# Designing a minibinder for POP5

The target was ribonuclease P/MRP protein subunit POP5 from Allomyces macrogynus.

Target sequence: MVRYKYRYLVFSVSYGDDHAAIDPDVTASVMDRRIRATAEIHFGPHGLGLMQSNLGVKYFSGFTGIGIVRVARDHYRMLWATLTFLNAINNRRCRIVVLHCSGTIRKAQQAALEHDRVMLKVALHHMEAKGKGGPAAEKMLAKIGDENAALIQTCEMG

Starting binder sequence: QIKFSPNMSDEEFRKFIYEPYEENLLDDPYVSLIELKAILRLYIEAYKEDGNEEAIERFKELLEEAKEKHPEYYEELLEEFEVDEAVEEILNE

A model of the two together, with the target as the first chain:
């Protein structure tokens, strides 16, 4: 019987310079390091230490800006505050909003799937507004969406 | 602006969470739908958990402003929230 409790925060990263969520250089590993660094800045080594053993980014897409991060139940508010304070990744100013908080990975996966698909629709509309839409753009975004969905659905194994 | 404290009340924490997002939220044409959904959900959960009448008034105000400024998002916002019985009652006021 498992008694340990987690919280999973589903979040969105956006950049203010072109209203896109896209930065392919931001991987799950980059995001994990940035979150931990931000927590240490604002809550000290003690605060990070409280979260650290159970803290982990379970999923992140540099194409949609959607991510899932896990923490122990008792520290989810500190993680939420950390995400709110986080304002730059790789020297690019950003804003993170928490979209969903759940006690199970399955509910977090469902929320991430929903929001990932919304971000792909937004991305297509942005491309169309710039004259870069059409069947090739739709096919590329559909492929990214399928790949992201597969990663979201398997992230519990990591 | 409210500063984070590990000991803040649930109401203070909810206020801390949504205050950074309200200013100029509806002026962002590209990410406002996701932020709108997140903030609207937080207001509804505050109302459902605590009877927070300030949160429900903010929900109504934000949803009405979204109808005016972002009519392209309004149907999706309604679809997100209309299935909730408490929200349906609020939307029909």

All structures and outcomes here were predicted by computer rather than measured, and real binding may differ.

## The binder's helices

Round 1 paired I17L in binder helix 1 with E65K in helix 3, and the predicted grip on the target loosened. One change reshaped a hydrophobic side chain and the other reversed a charge. Neither this variant nor the starting design could be placed reliably on the target, so contacts offered no explanation. The starting design remained the incumbent, the best so far.

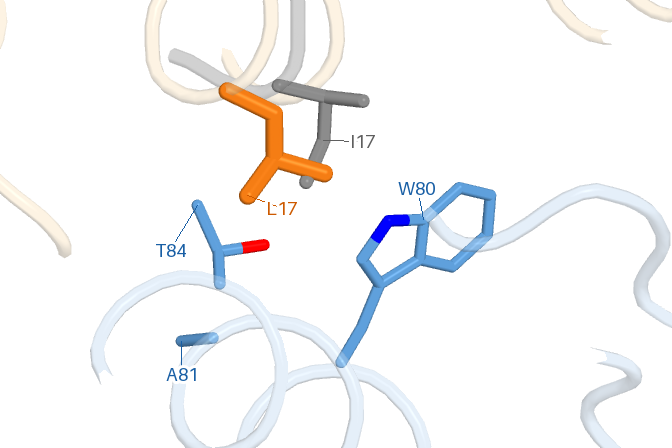
I17L near target W80, A81 and T84, with the old side chain gray, the new one orange and target residues blue. The close-ups each come from a single predicted structure, whose polar contacts are dashed; a bond that most other predictions lack is treated as absent in the text.

With F13Q in helix 1 and L42F in helix 2, the modelled association deteriorated in round 2. The binder traded an aromatic ring for an amide at one site and gained a ring at the other, but its placement stayed uncertain.

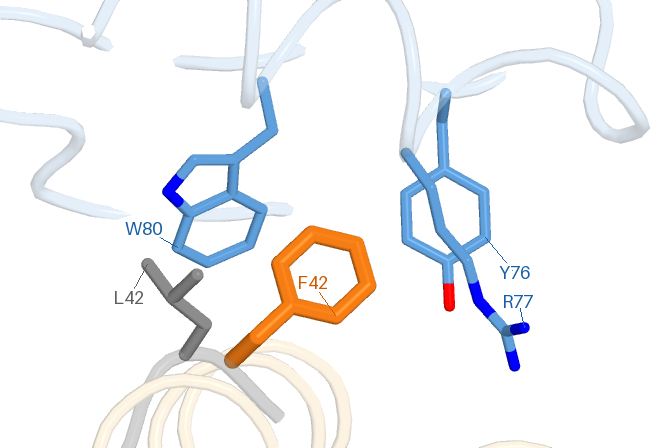
L42F near target Y76, R77 and W80, with the old binder laid onto the new pose.

Against the incumbent, round 3's F13E and L42V likely lost on binding. The same positions now held an acid and a smaller hydrophobe, again with no dependable interface to interpret.

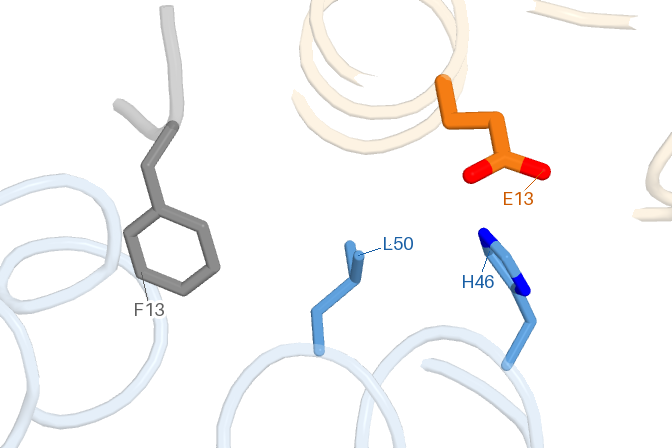
F13E near target H46 and L50, with the old binder laid onto the new pose.

Round 4 tested E35Q in helix 2, which was predicted to bind far more tightly than the incumbent. A well-defined complex emerged, with binder Q35 hydrogen-bonded to the backbone of target strand residues S12 and R95 and resting against V97. Glutamine's amide can donate hydrogen bonds to backbone carbonyls, whereas charged glutamate cannot, which plausibly explained the gain. This variant became the incumbent.

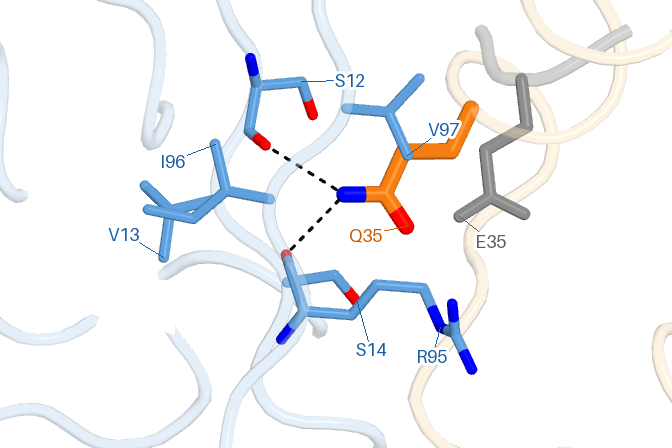
E35Q beside target S12, R95 and V97.

## Helix 1 and the target's R77

In round 5, the D10E and E93Q variant engaged the modelled target far less strongly than the incumbent did. Binder D10, in helix 1, had formed a salt bridge with R77 on a target helix, while binder E93, at the chain's end, had no lasting contact. Glutamate kept position 10's charge on a longer arm, yet the complex became ill-defined.

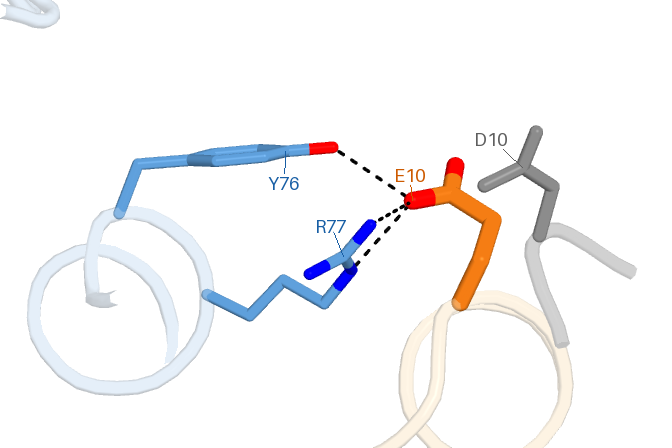
D10E beside target Y76 and R77.

The predicted grip also loosened sharply in round 6, with D10E and R14L. Binder R14, in helix 1, had made no consistent target contact, and leucine removed its charge. The docking again became uncertain, leaving the bridge to target R77 unconfirmed.

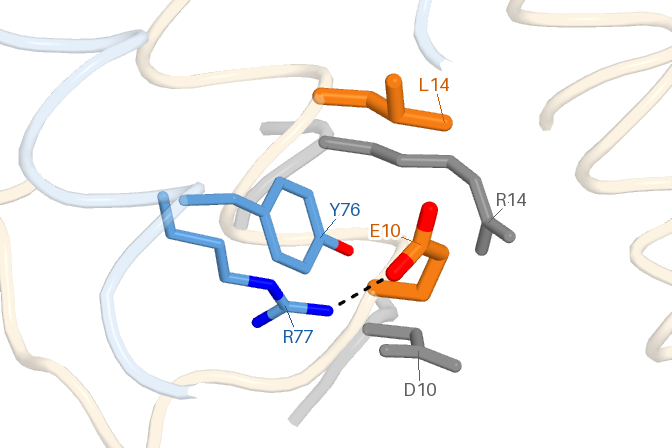
D10E and R14L, with target Y76 and R77.

With D10E and R41D, the computed association deteriorated badly in round 7. Binder R41, in helix 2, had only grazed target L99 and H115, and reversing its charge accompanied another loss of reliable placement. Three setbacks sharing D10E cast suspicion on the longer acid, although it was never tested alone.

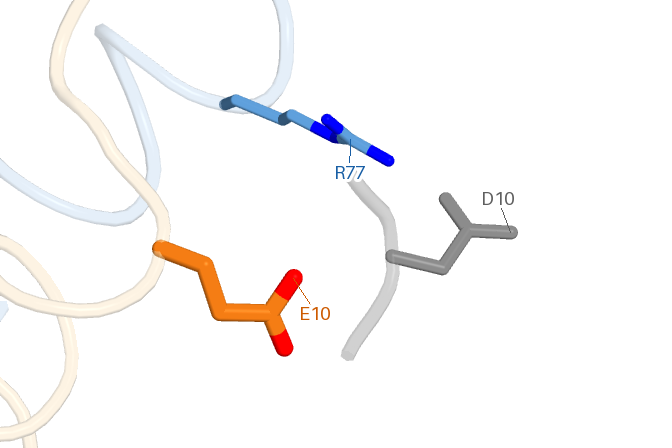
D10E near target R77, with the variant laid onto the earlier design's pose.

## The binder's loops and neighboring helices

Against the incumbent, round 8's Y30R and Q35A likely lost heavily on binding. Binder loop residue Y30 had hydrogen-bonded through its backbone to target S14 and lain against Y15, G16 and R93. Arginine brought positive charge to a site beside a target arginine, while alanine removed the amide at binder position 35. Either could have unsettled the complex, which was no longer clearly defined.

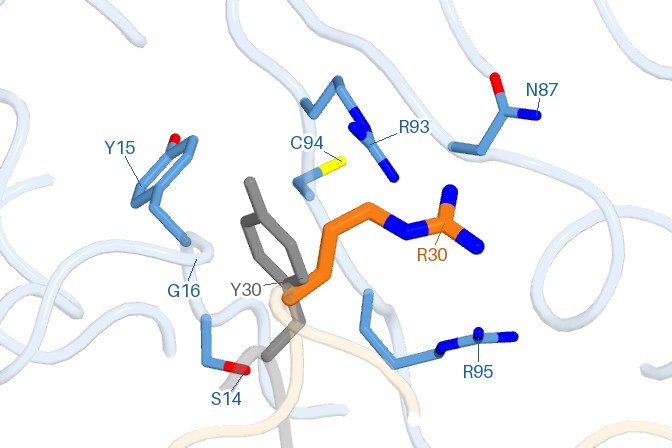
Y30R among target S14, Y15, G16, R93 and R95.

Round 9 combined F13L and F16Y in helix 1, and the variant was probably far looser than the incumbent. Binder F13 had leaned on target R77 and W80, and binder F16 on A81 and F85, all in helices. No dependable docking remained. Leucine may have covered too little surface, or tyrosine's hydroxyl may have suited the nonpolar patch poorly.

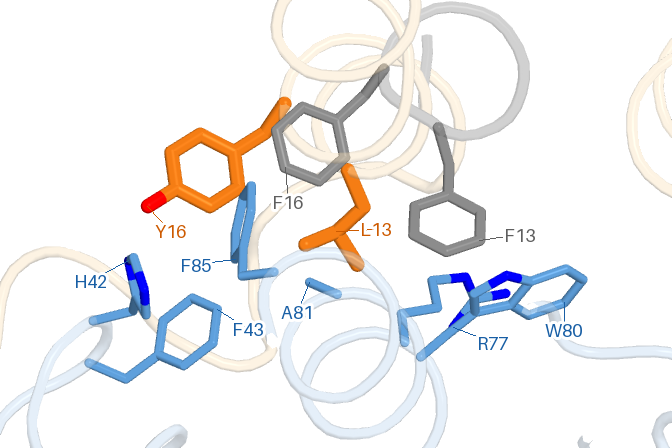
F13L and F16Y beside target R77, W80, A81 and F85.

The round 10 variant, Y30F with I34R, was predicted to engage the target much less strongly. Binder I34, in helix 2, had nestled against target L99, H115 and M119, where a strand meets a helix. Placing a charge on this largely hydrophobic surface was a plausible reason the complex lost definition, but binder Y30 had lost its hydroxyl too.

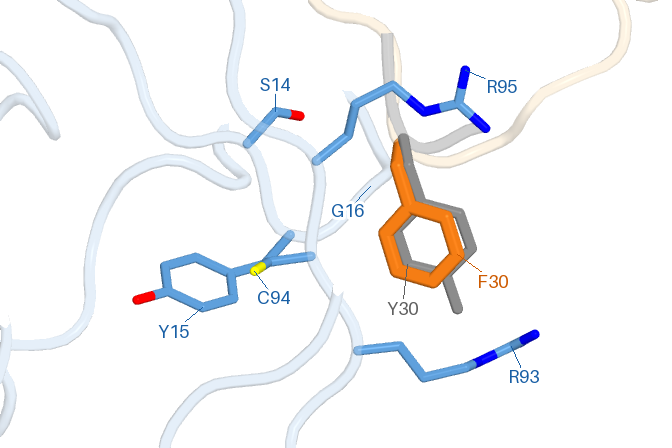
Y30F beside target S14, Y15, G16 and R93.

With F4Y and Q35M in round 11, the expected grip loosened greatly. Binder F4, in the N-terminal loop, had sat against target F43, R77 and M78, and tyrosine added polarity there. Methionine roughly matched glutamine's size but could not reproduce its hydrogen bonds to the target backbone. The resulting placement was too uncertain to show which mattered.

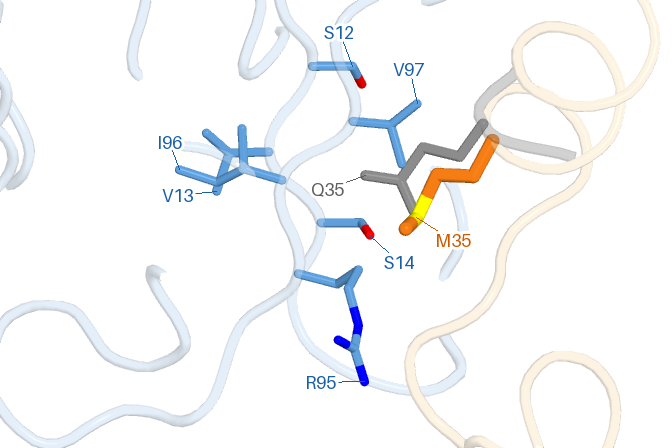
Q35M beside target S12, R95 and V97.

With S32N and L33I, the modelled association improved greatly in round 12. Binder S32, in the loop before helix 2, had only brushed target S12 and S14, whereas N32 hydrogen-bonded to S12 and met H19. Next door in the helix, binder L33 had lacked a stable contact, and I33 lightly touched H19. Asparagine's longer reach offered a plausible explanation, though the two changes were not separated. Both joined E35Q in the new incumbent.

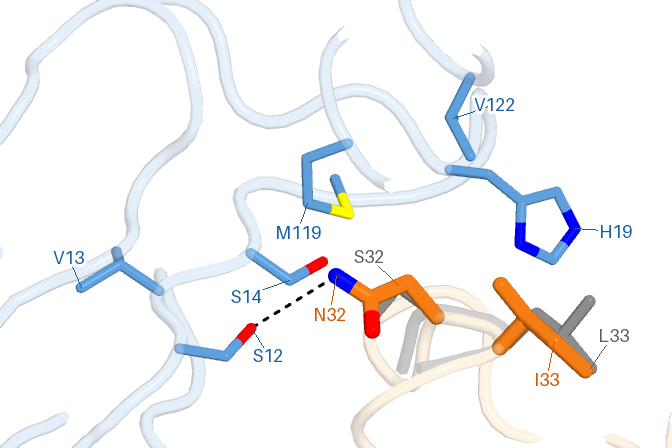
S32N and L33I near target S12, S14 and H19.

## Hydrophobic contacts and their polar surroundings

Against this incumbent, round 13's F16M and I34Y likely lost by a wide margin. Binder F16 had covered target A81 and F85, while binder I34 had fitted among S12, L99, H115, V118 and M119. The variant had no trustworthy placement. Flexible methionine may have replaced the flat ring poorly, or tyrosine may have crowded the site around position 34.

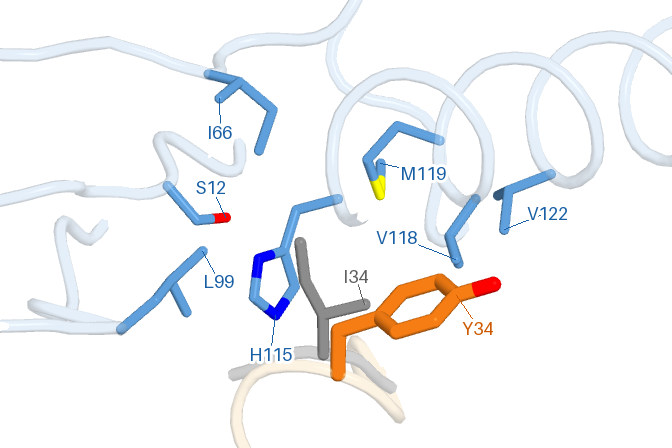
I34Y near target L99, H115, V118 and M119, with the variant laid onto the earlier design's pose.

Round 14 brought F13N and Y30F, a pair predicted to be far looser than the incumbent. Binder F13 had contacted target R77 and W80, and binder Y30's contacts by then included C94 and R95. The docking became unreliable, perhaps because small, polar asparagine could not cover W80. Phenylalanine could in principle keep Y30's backbone hydrogen bond, so the hydroxyl's importance remained open.

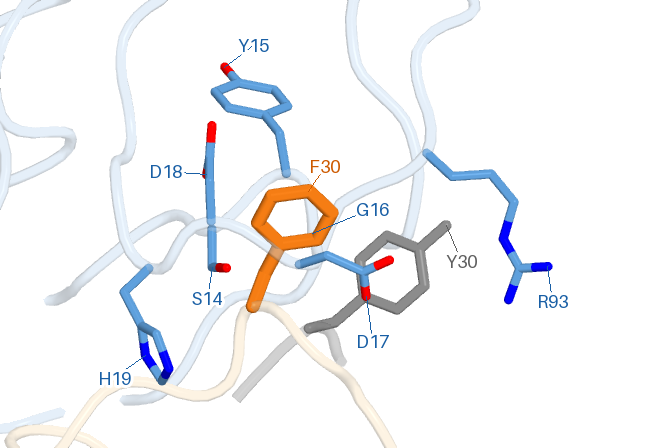
Y30F near target S14, Y15, G16 and R93, with the variant laid onto the earlier design's pose.

In round 15, the D10W and N32T variant was computed to engage the target far less strongly. Tryptophan removed the binder charge that had paired with target R77, and shorter threonine replaced the amide that had reached target S12 and H19. With two polar contacts disturbed and no clear complex left, neither change could be singled out.

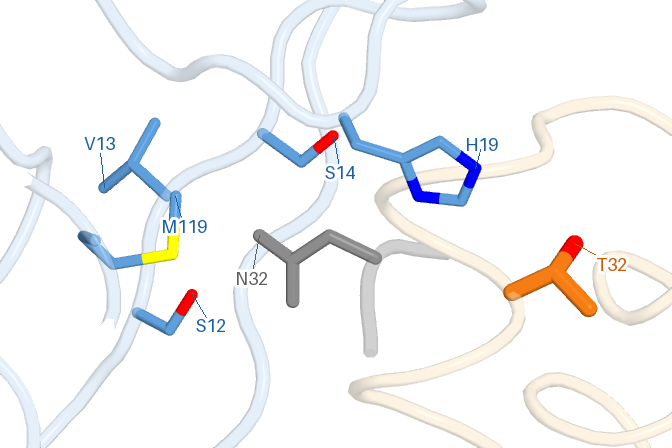
N32T near target S12 and H19, with the variant laid onto the earlier design's pose.

The predicted grip of round 16's I33V and Y73E variant loosened considerably. Binder position 33 exchanged a glancing contact with target H19 for one with V122. In binder helix 4, Y73 had rested on H19, but E73 made no lasting contact, and binder N32 lost H19 as well. This suggested that enclosing the histidine had helped that incumbent.

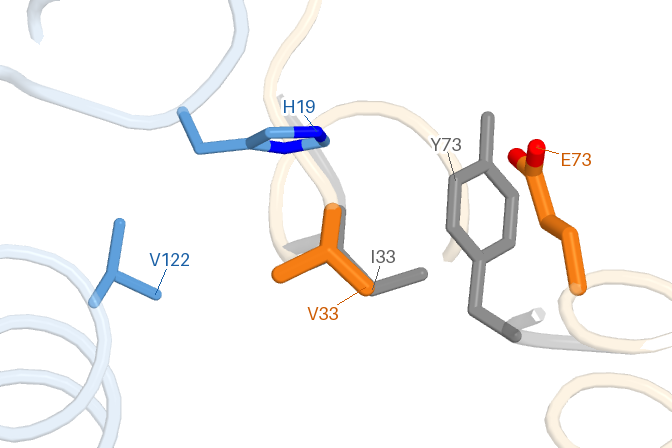
Y73E and I33V, with target H19 and V122.

## Where helices 1 and 2 meet the target

With I17L and I34V, the modelled association improved in round 17. Binder L17 lay against target W80, as I17 had. Binder V34 kept target L99, H115, V118 and M119 but no longer contacted S12. No contact was gained at either position, so a more comfortable fit was only a guess. I17L had also appeared in round 1's setback, but with a different partner and in a different background. Both changes were carried forward.

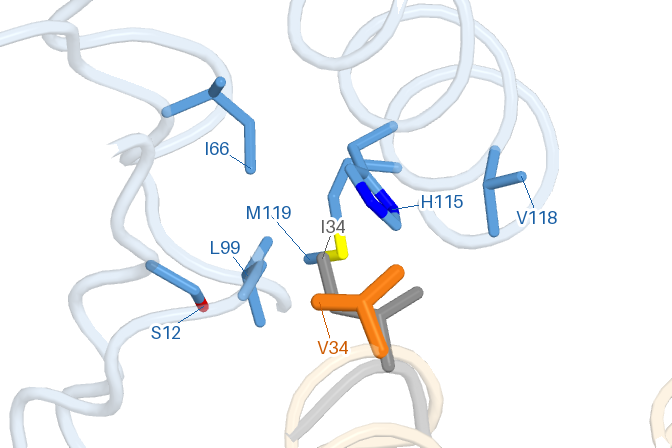
I34V among target S12, L99, H115, V118 and M119.

Against the updated incumbent, round 18's D10E and Q35E likely lost heavily on binding. Binder E10 retained the salt bridge to target R77, showing that the longer acid could reach it. Binder E35 gained a salt bridge to target R95 and still touched V97, but gave up Q35's hydrogen bonds to S12 and the R95 backbone. Nearby, binder Y30 lost target C94, binder N32 lost its hydrogen bond to S12, and binder I39 lost V97. Together with round 4, this suggested that a new charge pair could not replace the network around the amide.

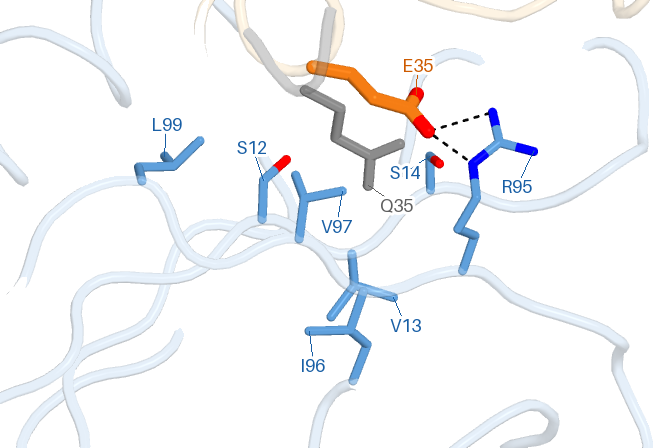
Q35E beside target S12, R95 and V97.

## What this target wants from a binder

The best design overall came from round 17. It carried I17L, S32N, L33I, I34V and E35Q, and was predicted to bind far better than the start.

Best binder sequence: QIKFSPNMSDEEFRKFLYEPYEENLLDDPYVNIVQLKAILRLYIEAYKEDGNEEAIERFKELLEEAKEKHPEYYEELLEEFEVDEAVEEILNE

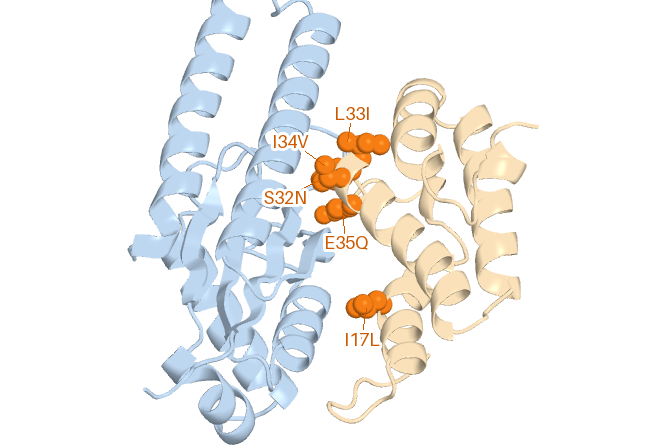
The final complex, with the target pale blue, the binder pale orange and side chains that differ from the start as orange spheres.

Along the target's strands, the predictions favored neutral amides: binder Q35 hydrogen-bonding to S12 and the R95 backbone, and binder N32 to S12. Q35 had the firmest support, as the only change tested alone. Beside it, they favored a compact hydrophobe, binder V34, against target L99, H115, V118 and M119, with binder A38 on L99 and I39 on V97.

On the target's helical face, they favored nonpolar side chains: binder F4 against F43 and M78, F13 and L17 against W80, and F16 against A81 and F85. Binder Y30 covered the target loops around Y15 and R93, while binder D10 and the untested D28 paired with target R77 and R95.

The predictions argued against losing the amide at binder position 35. More tentatively, because these changes came in pairs, they discouraged large or charged residues at 34, replacing D10 or N32, and altering the aromatic residues at 4, 13, 16, 30 and 73.